Side-chain substitutions in a minibinder against an alphaproteobacterial N-acetyltransferase

Target N-acetyltransferase: MGKSKGEPANRHPWGSVRDNPEFSRFELDIDGETALAYYRIDNDVMVFTSTQTPPKLRGQGVASELIRNALEFARARGLKVQGDCAFVADYVEKHPEYQDLLP

Starting minibinder, 76 residues: QEGITAREFDRFVRDFQRHLDDIRRGRQAKMSAENLRVFRLIRRRLADELSGEEDDEEFLERLRRLRREGRVPFAR

Modelled complex:
Amino acid sequence: MGKSKGEPANRHPWGSVRDNPEFSRFELDIDGETALAYYRIDNDVMVFTSTQTPPKLRGQGVASELIRNALEFARARGLKVQGDCAFVADYVEKHPEYQDLLP
Amino acid sequence: QEGITAREFDRFVRDFQRHLDDIRRGRQAKMSAENLRVFRLIRRRLADELSGEEDDEEFLERLRRLRREGRVPFAR
């Protein structure tokens, strides 16, 4: 028996990135796993403090999608950003379109 | 200081592990200015050994492996 209806309206293999301010992190759900980007906000600077990707999801661009959306969130909120974790620091260095967000 | 001493590297690894543990416990985490300097030097000096796609657990695992293998270029 195949998939009777195909994929629902959300046809991405990944869920959407959401901000969870209660736990100070961005979340991306994929296949029952959740990739996380933790932050704190200091004086209008969103400081990314940790990026955590479940091992099953590594090497698939999940952390990049998570961070891209988190940076767009910060931009929309008028926040500057700082990468105190390896992934975000490297991501901003590789993506000049986000370097204007550095303090 | 352009180089990293073994003492600075080893302290950074311990402090970075504590940083991750604090975050997992729901605590606010802030890296010291000294550890931020070492963090930036690690990323620069070990760029060939790091993919730039590591999450924090992978980053820390890679640093520990490089240390064990004698592949961290320490300053005098």
């Amino acid at each position: 028996m195949g998939k009777s209806k195909g994929e629902p309206a959300n046809r991405h293999p990944w869920g959407s990135v959401r901000d969870n301010p209660e736990f100070s992190r961005f979340e991306l759900d994929i296949d029952g796993e959740t990739a996380l980007a933790y932050y704190r906000i200091d004086n209008d600077v969103m400081v990314f403090t940790s990026t955590q990707t479940p091992p099953k999801l590594r090497g698939q661009g999940v952390a990049s999608e998570l961070i891209r959306n988190a940076l767009e969130f910060a931009r929309a909120r008028g926040l500057k950003v700082q990468g105190d974790c390896a992934f975000v620091a490297d991501y901003v260095e590789k993506h000049p379109e986000y370097q204007d967000l550095l303090p | 200081q352009e180089g990293i001493t073994a003492r600075e590297f080893d302290r950074f690894v311990r402090d970075f592990q504590r940083h991750l543990d604090d975050i997992r416990r729901g605590r606010q985490a802030k890296m010291s200015a000294e550890n931020l300097r070492v963090f930036r030097l690690i990323r620069r000096r070990l760029a060939d050994e790091l993919s730039g796609e590591e999450d924090d657990e992978e980053f820390l695992e890679r640093l520990r492996r490089l240390r064990r293998e004698g592949r961290v270029p320490f300053a005098r």

The site on the target combined strand residues Y38, R40 and T49 to Q52, a loop bearing T53 and R58, and a stretch running from Q82 through D84 into the helix of A86, A89, D90 and E93. Helix 1 of the binder presented H19 and I23 to the strands. The following loop and helix 2 laid M31, L36, F39 and R43 along the target from D84 to E93. An acidic segment of the binder, leading into helix 3, met target S50, T51, T53 and R58.

All structures and effects on binding described here were computed predictions, and none was measured. Each trial made one substitution in the baseline, the best design up to that point, and was judged against it.

1. D56Y, at the start of binder helix 3, gave a large predicted loss. The aspartate had rested against target S50 and hydrogen-bonded to it and to the backbone of T51. With tyrosine, the binder could not be placed reliably on the target. A bulky aromatic ring was probably unable to take the place of a short polar group held so close to the strand.

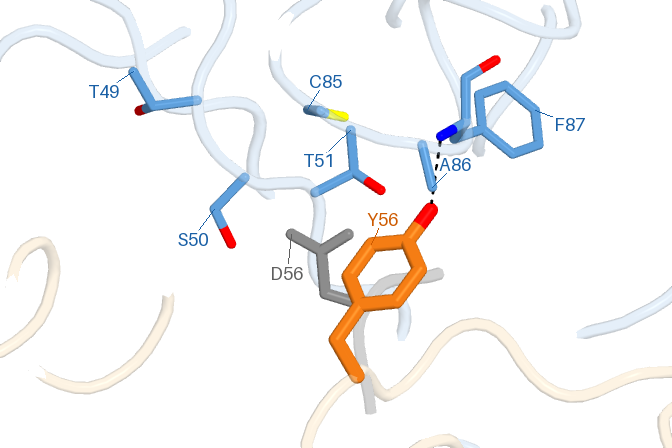
Binder substitution D56Y, with the old side chain in gray, the new one in orange, and target T49 to T51 and C85 to F87 in blue. Dashes in these pictures mark polar contacts in a single prediction; a bond that most other predictions lack is treated as absent in the text.

2. L36F, in helix 2, reduced predicted binding. Leucine had packed against target D84, whereas phenylalanine only grazed Q82, G83 and D84. The larger side chain thus made looser contact, which suggested that a rigid, nonpolar ring was a poor match for this polar surface.

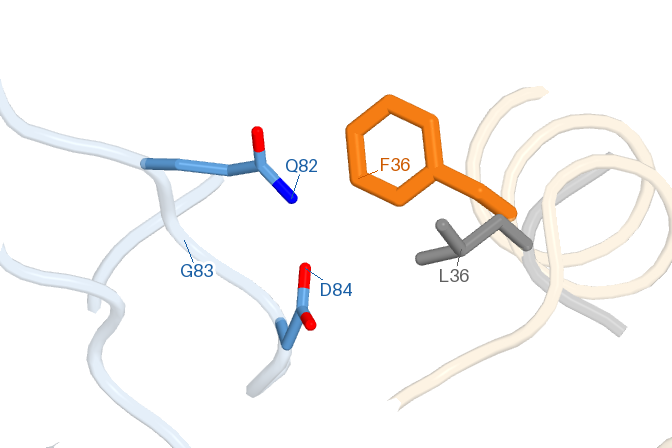
Binder L36F beside target Q82, G83 and D84.

3. L36R, at the same position, was predicted to be beneficial. Arginine replaced simple packing against target D84 with a salt bridge and also lay against Q82. Charge pairing plausibly outweighed its closeness to the positive target R40. Elsewhere, like-charge approaches of binder K30 to target R40 and binder E54 to target D90 disappeared, as did a hydrogen bond from binder G52 to target K94. L36R entered the baseline.

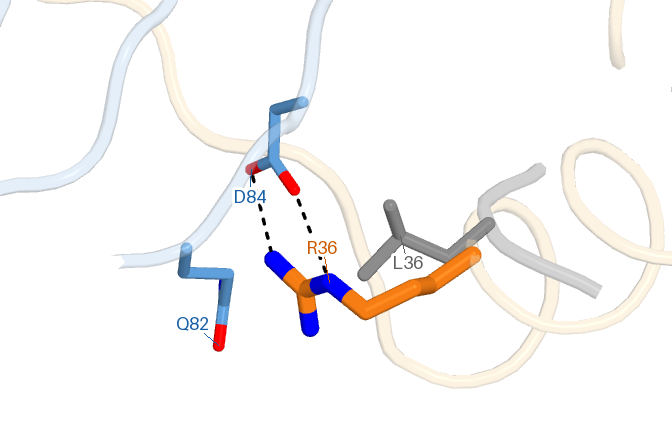
Binder L36R with target Q82 and D84.

4. F59W, in helix 3, improved predicted binding. Both rings packed against target A86, and the only other change was that binder R36 no longer lay against target Q82. The broader indole may have covered the small alanine more fully, although the contacts alone did not explain the gain. The baseline now carried L36R and F59W.

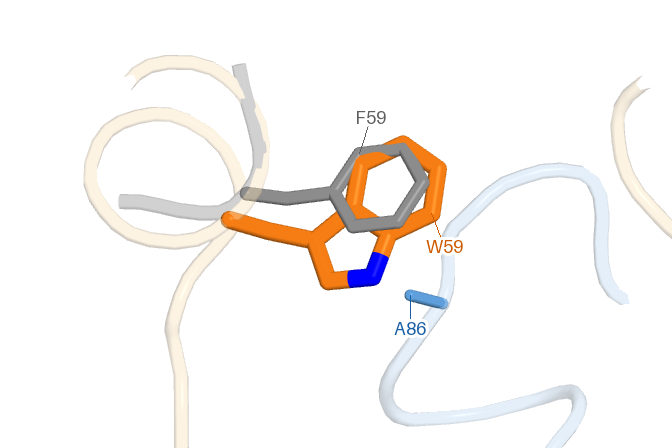
Binder F59W next to target A86.

5. I23Q, in helix 1, was predicted to be strongly deleterious. Isoleucine had nestled against target Y38, T49 and S50. Glutamine retained packing only with Y38 and formed a hydrogen bond to T49, while several neighboring contacts shifted. The new bond apparently did not repay the loss of nonpolar contact and the cost of taking an amide out of water.

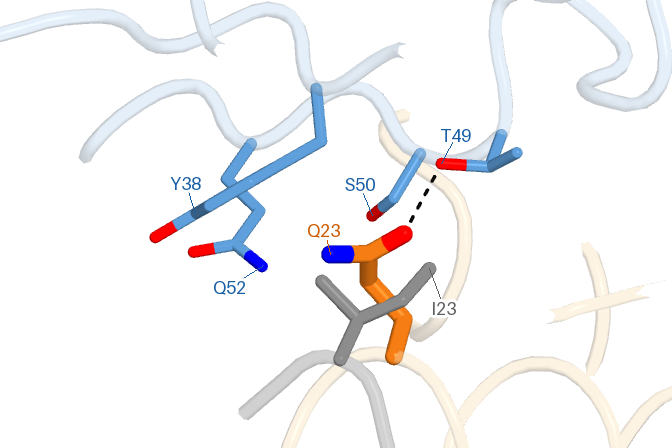
Binder I23Q among target Y38, T49, S50 and Q52.

6. E58Y, in helix 3, sharply reduced predicted binding. The binder's glutamate had lain along target R58 and formed a salt bridge with it, but tyrosine found no lasting partner. Binder F39 also lost its packing against target D84 and C85. Although aromatic rings can stack on arginine, this position seemed to need a negative charge.

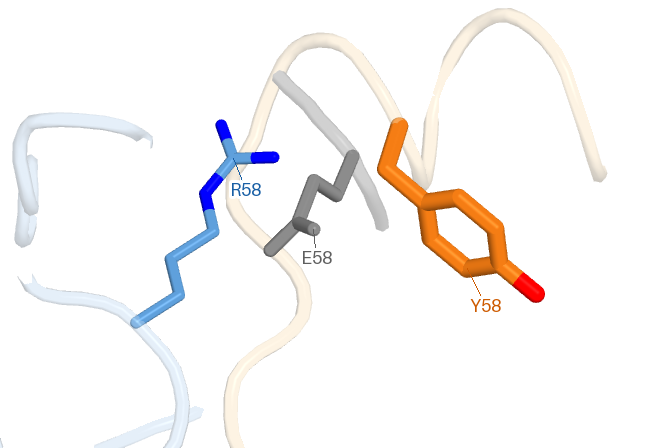
Binder E58Y and target R58.

7. H19W, in helix 1, brought a predicted loss. Histidine had touched target T49 and hydrogen-bonded to its backbone, whereas tryptophan kept no consistent contact with the target. Indole can also donate a hydrogen bond, so the difficulty probably lay in its greater size and the different placement of its nitrogen.

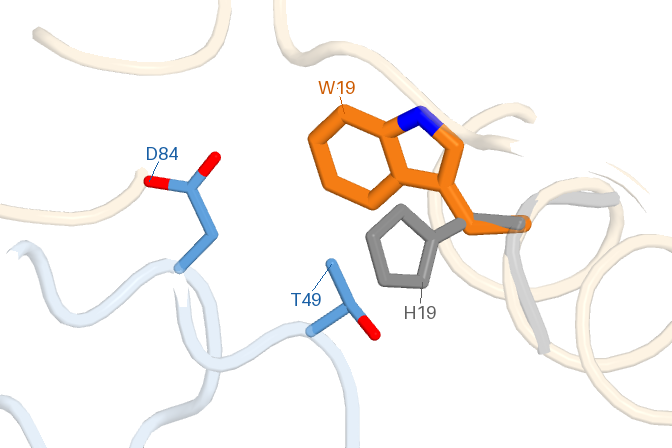
Binder H19W with target T49 and D84.

8. F39R, in helix 2, led to a large predicted loss. The phenyl ring had spanned target D84, C85, A86 and A89. Arginine still packed against the alanines and added hydrogen bonds to the backbone of G83 and D84, but among other shifts, binder D56 lost its hold on target S50. A flat, nonpolar face appeared to suit this patch better than a flexible, charged chain, in contrast to binder position 36 about a turn away.

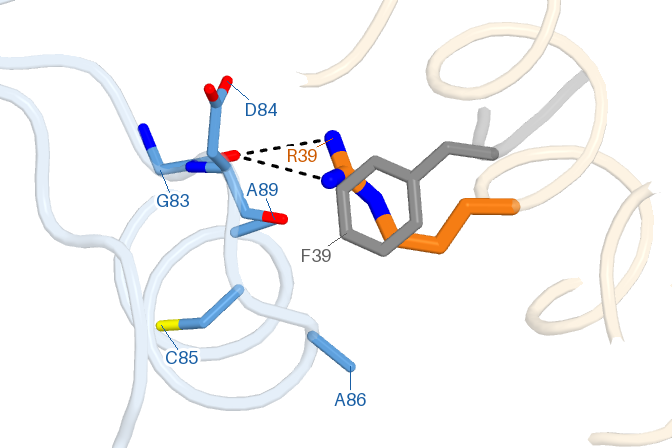
Binder F39R alongside target G83 to A86 and A89.

9. M31N, in the loop after helix 1, was predicted to be deleterious. Methionine had packed against target D84, which the shorter asparagine scarcely reached. Binder Q28 gained hydrogen bonds to target Y39 and T49, but binder I23 and K30 lost packing against target S50 and R40, respectively. The length of methionine may have helped to seat the loop.

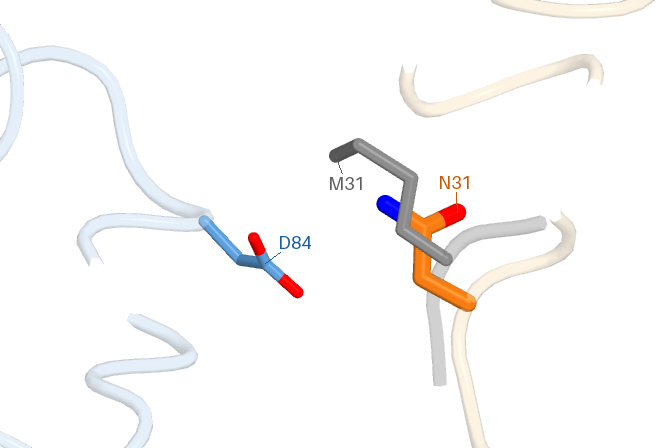
Binder M31N near target D84.

10. L20V, in helix 1, left predicted binding essentially unchanged. Leucine and valine each made only glancing contact with target S50, so shortening the side chain presumably sacrificed little, even though binder H19 no longer packed against target T49. The baseline kept leucine.

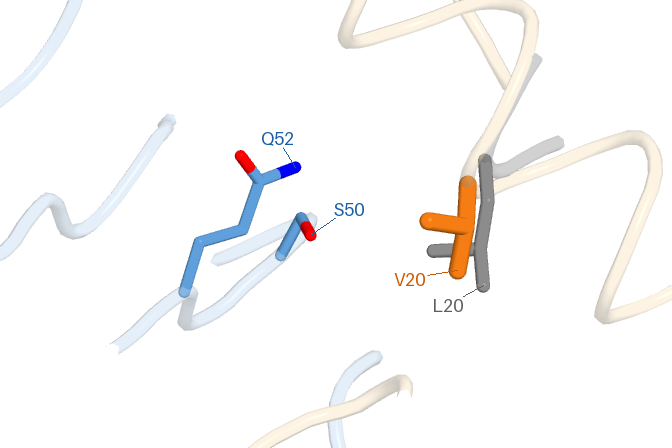
Binder L20V with target S50 and Q52.

11. With I23N, predicted binding was greatly reduced. Asparagine touched target T49 and hydrogen-bonded to its side chain and backbone, but gave up the packing that isoleucine had made against Y38 and S50. As with glutamine, added hydrogen bonds seemed a poor exchange for nonpolar coverage of the strands.

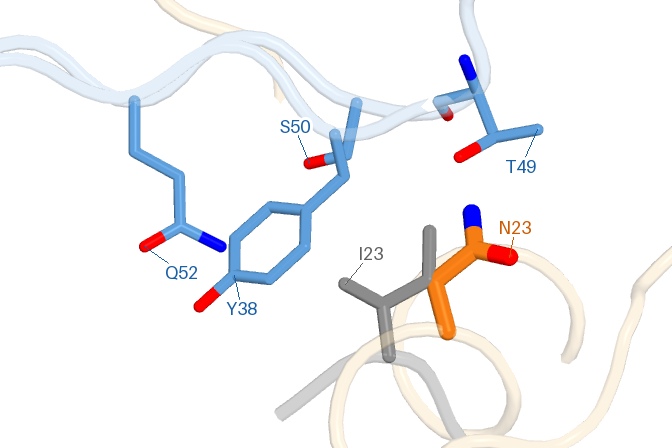
Binder I23N among target Y38, T49, S50 and Q52.

12. K30I, in the loop after helix 1, was predicted to be neutral. Isoleucine leaned against target R40 as lysine had, and no other contact changed. This suggested that the position supplied mainly an aliphatic surface and that its charge mattered little. Lysine was retained.

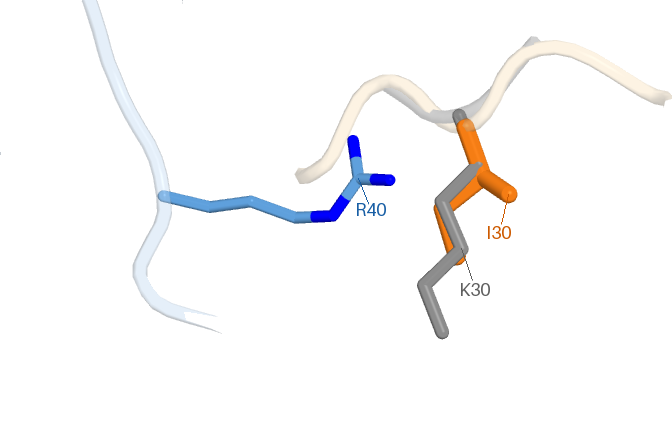
Binder K30I beside target R40.

13. D56Y, now made in the baseline containing L36R and F59W, again produced a large predicted loss. The aspartate had still been hydrogen-bonded to target S50 and T51, and the tyrosine variant again had no dependable bound arrangement. The substitutions adopted elsewhere evidently could not compensate for disrupting this close polar fit.

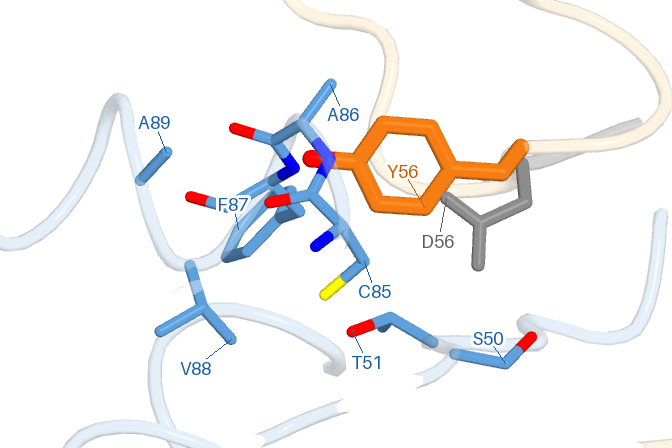
Binder D56Y, laid onto the earlier design's pose, with target S50, T51 and C85 to A89.

14. D55L, in the loop before helix 3, was predicted to be highly deleterious. Aspartate had contacted target Q52 and T53, hydrogen-bonded to the T53 backbone and formed a salt bridge with target R58. The leucine variant yielded no well-defined complex, so its contacts could not be assigned. Removal of the carboxylate that paired with the arginine was a likely cause.

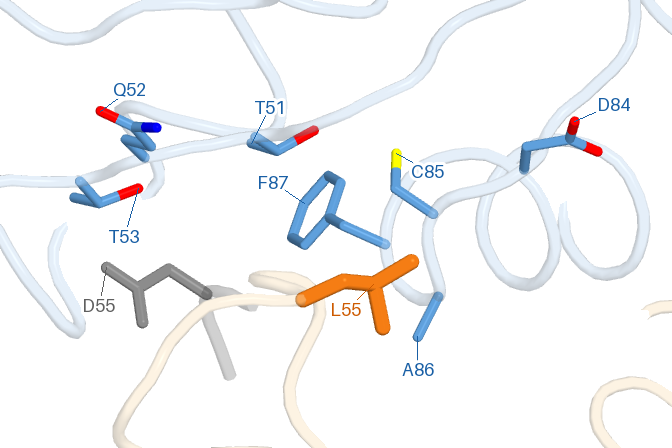
Binder D55L, superimposed on the earlier design's pose, with target T51 to T53 and D84 to F87.

15. I23L reduced predicted binding, though less severely than the amides at this position had. Leucine packed against target Y38, T49 and S50 just as isoleucine did, so the contacts did not account for the loss. Taken together, the variants suggested that nonpolar character mattered most and that the β-branched shape of isoleucine refined the fit.

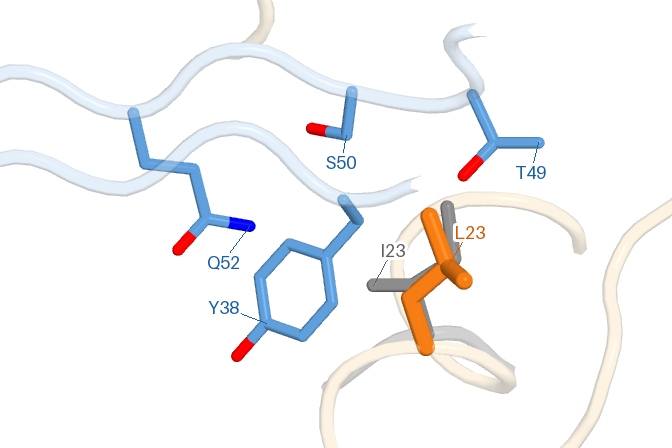
Binder I23L among target Y38, T49, S50 and Q52.

16. E58D yielded a predicted gain. Aspartate preserved the salt bridge to target R58 without the packing that glutamate had made. Nearby, binder E54 gained contact with target T53 and hydrogen bonds to T53 and G59, while binder D56 stopped packing against target S50 but stayed hydrogen-bonded to it. Read alongside E58Y, this implied that the charge was the important feature, and the shorter acid may have let the preceding loop settle closer. E58D was carried forward.

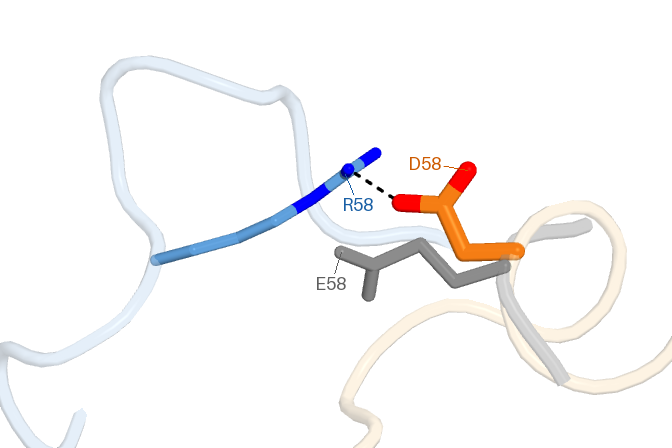
Binder E58D and target R58.

17. R43I, in helix 2, made no appreciable difference to predicted binding. Isoleucine maintained packing against target A86 and A89 but gave up the salt bridges to D90 and E93. Binder R44 paired with target E93 instead, and binder S51 hydrogen-bonded to target D90, which may have offset the change. The baseline kept arginine.

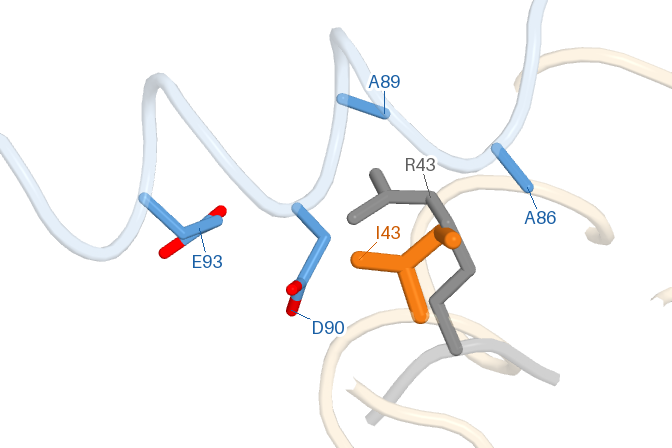
Binder R43I with target A86, A89, D90 and E93.

The best design overall combined L36R, E58D and W59 from the F59W substitution. It showed a large predicted gain over the starting design, and its interface was modelled with confidence.

Final minibinder: QEGITAREFDRFVRDFQRHLDDIRRGRQAKMSAENRRVFRLIRRRLADELSGEEDDEDWLERLRRLRREGRVPFAR

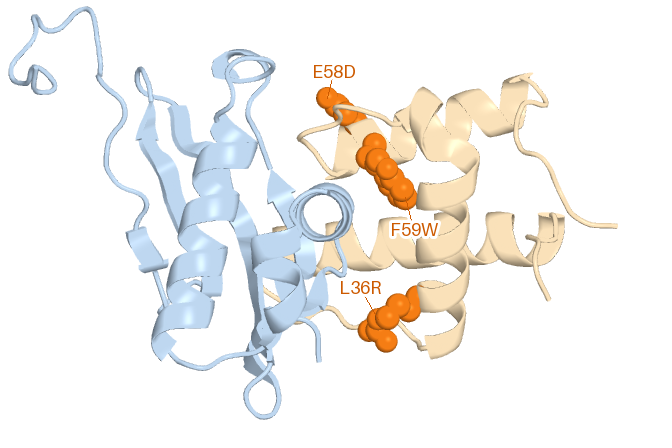
The whole final complex, with the target in pale blue, the binder in pale orange and the side chains that differ from the start as orange spheres.

The predictions favored a binder that met this target with short acidic side chains around the start of helix 3. Binder D55 and D58 paired with target R58, and binder D56 hydrogen-bonded to the strand at target S50 and T51. Near target D84, arginine was preferred at binder position 36 and a long methionine at 31. Histidine at binder position 19 suited the backbone of target T49 better than a larger ring did.

Elsewhere the predictions favored nonpolar side chains of the appropriate shape: isoleucine at binder position 23 against target Y38, T49 and S50, phenylalanine at 39 over target D84, C85, A86 and A89, and tryptophan at 59 against target A86. Binder positions 20, 30 and 43 each tolerated the one aliphatic replacement tried. The changes most to be avoided were aromatic or aliphatic replacements for the acids at 55, 56 and 58, and polar replacements at 23 and 39, where predicted binding fell steeply even though new hydrogen bonds formed.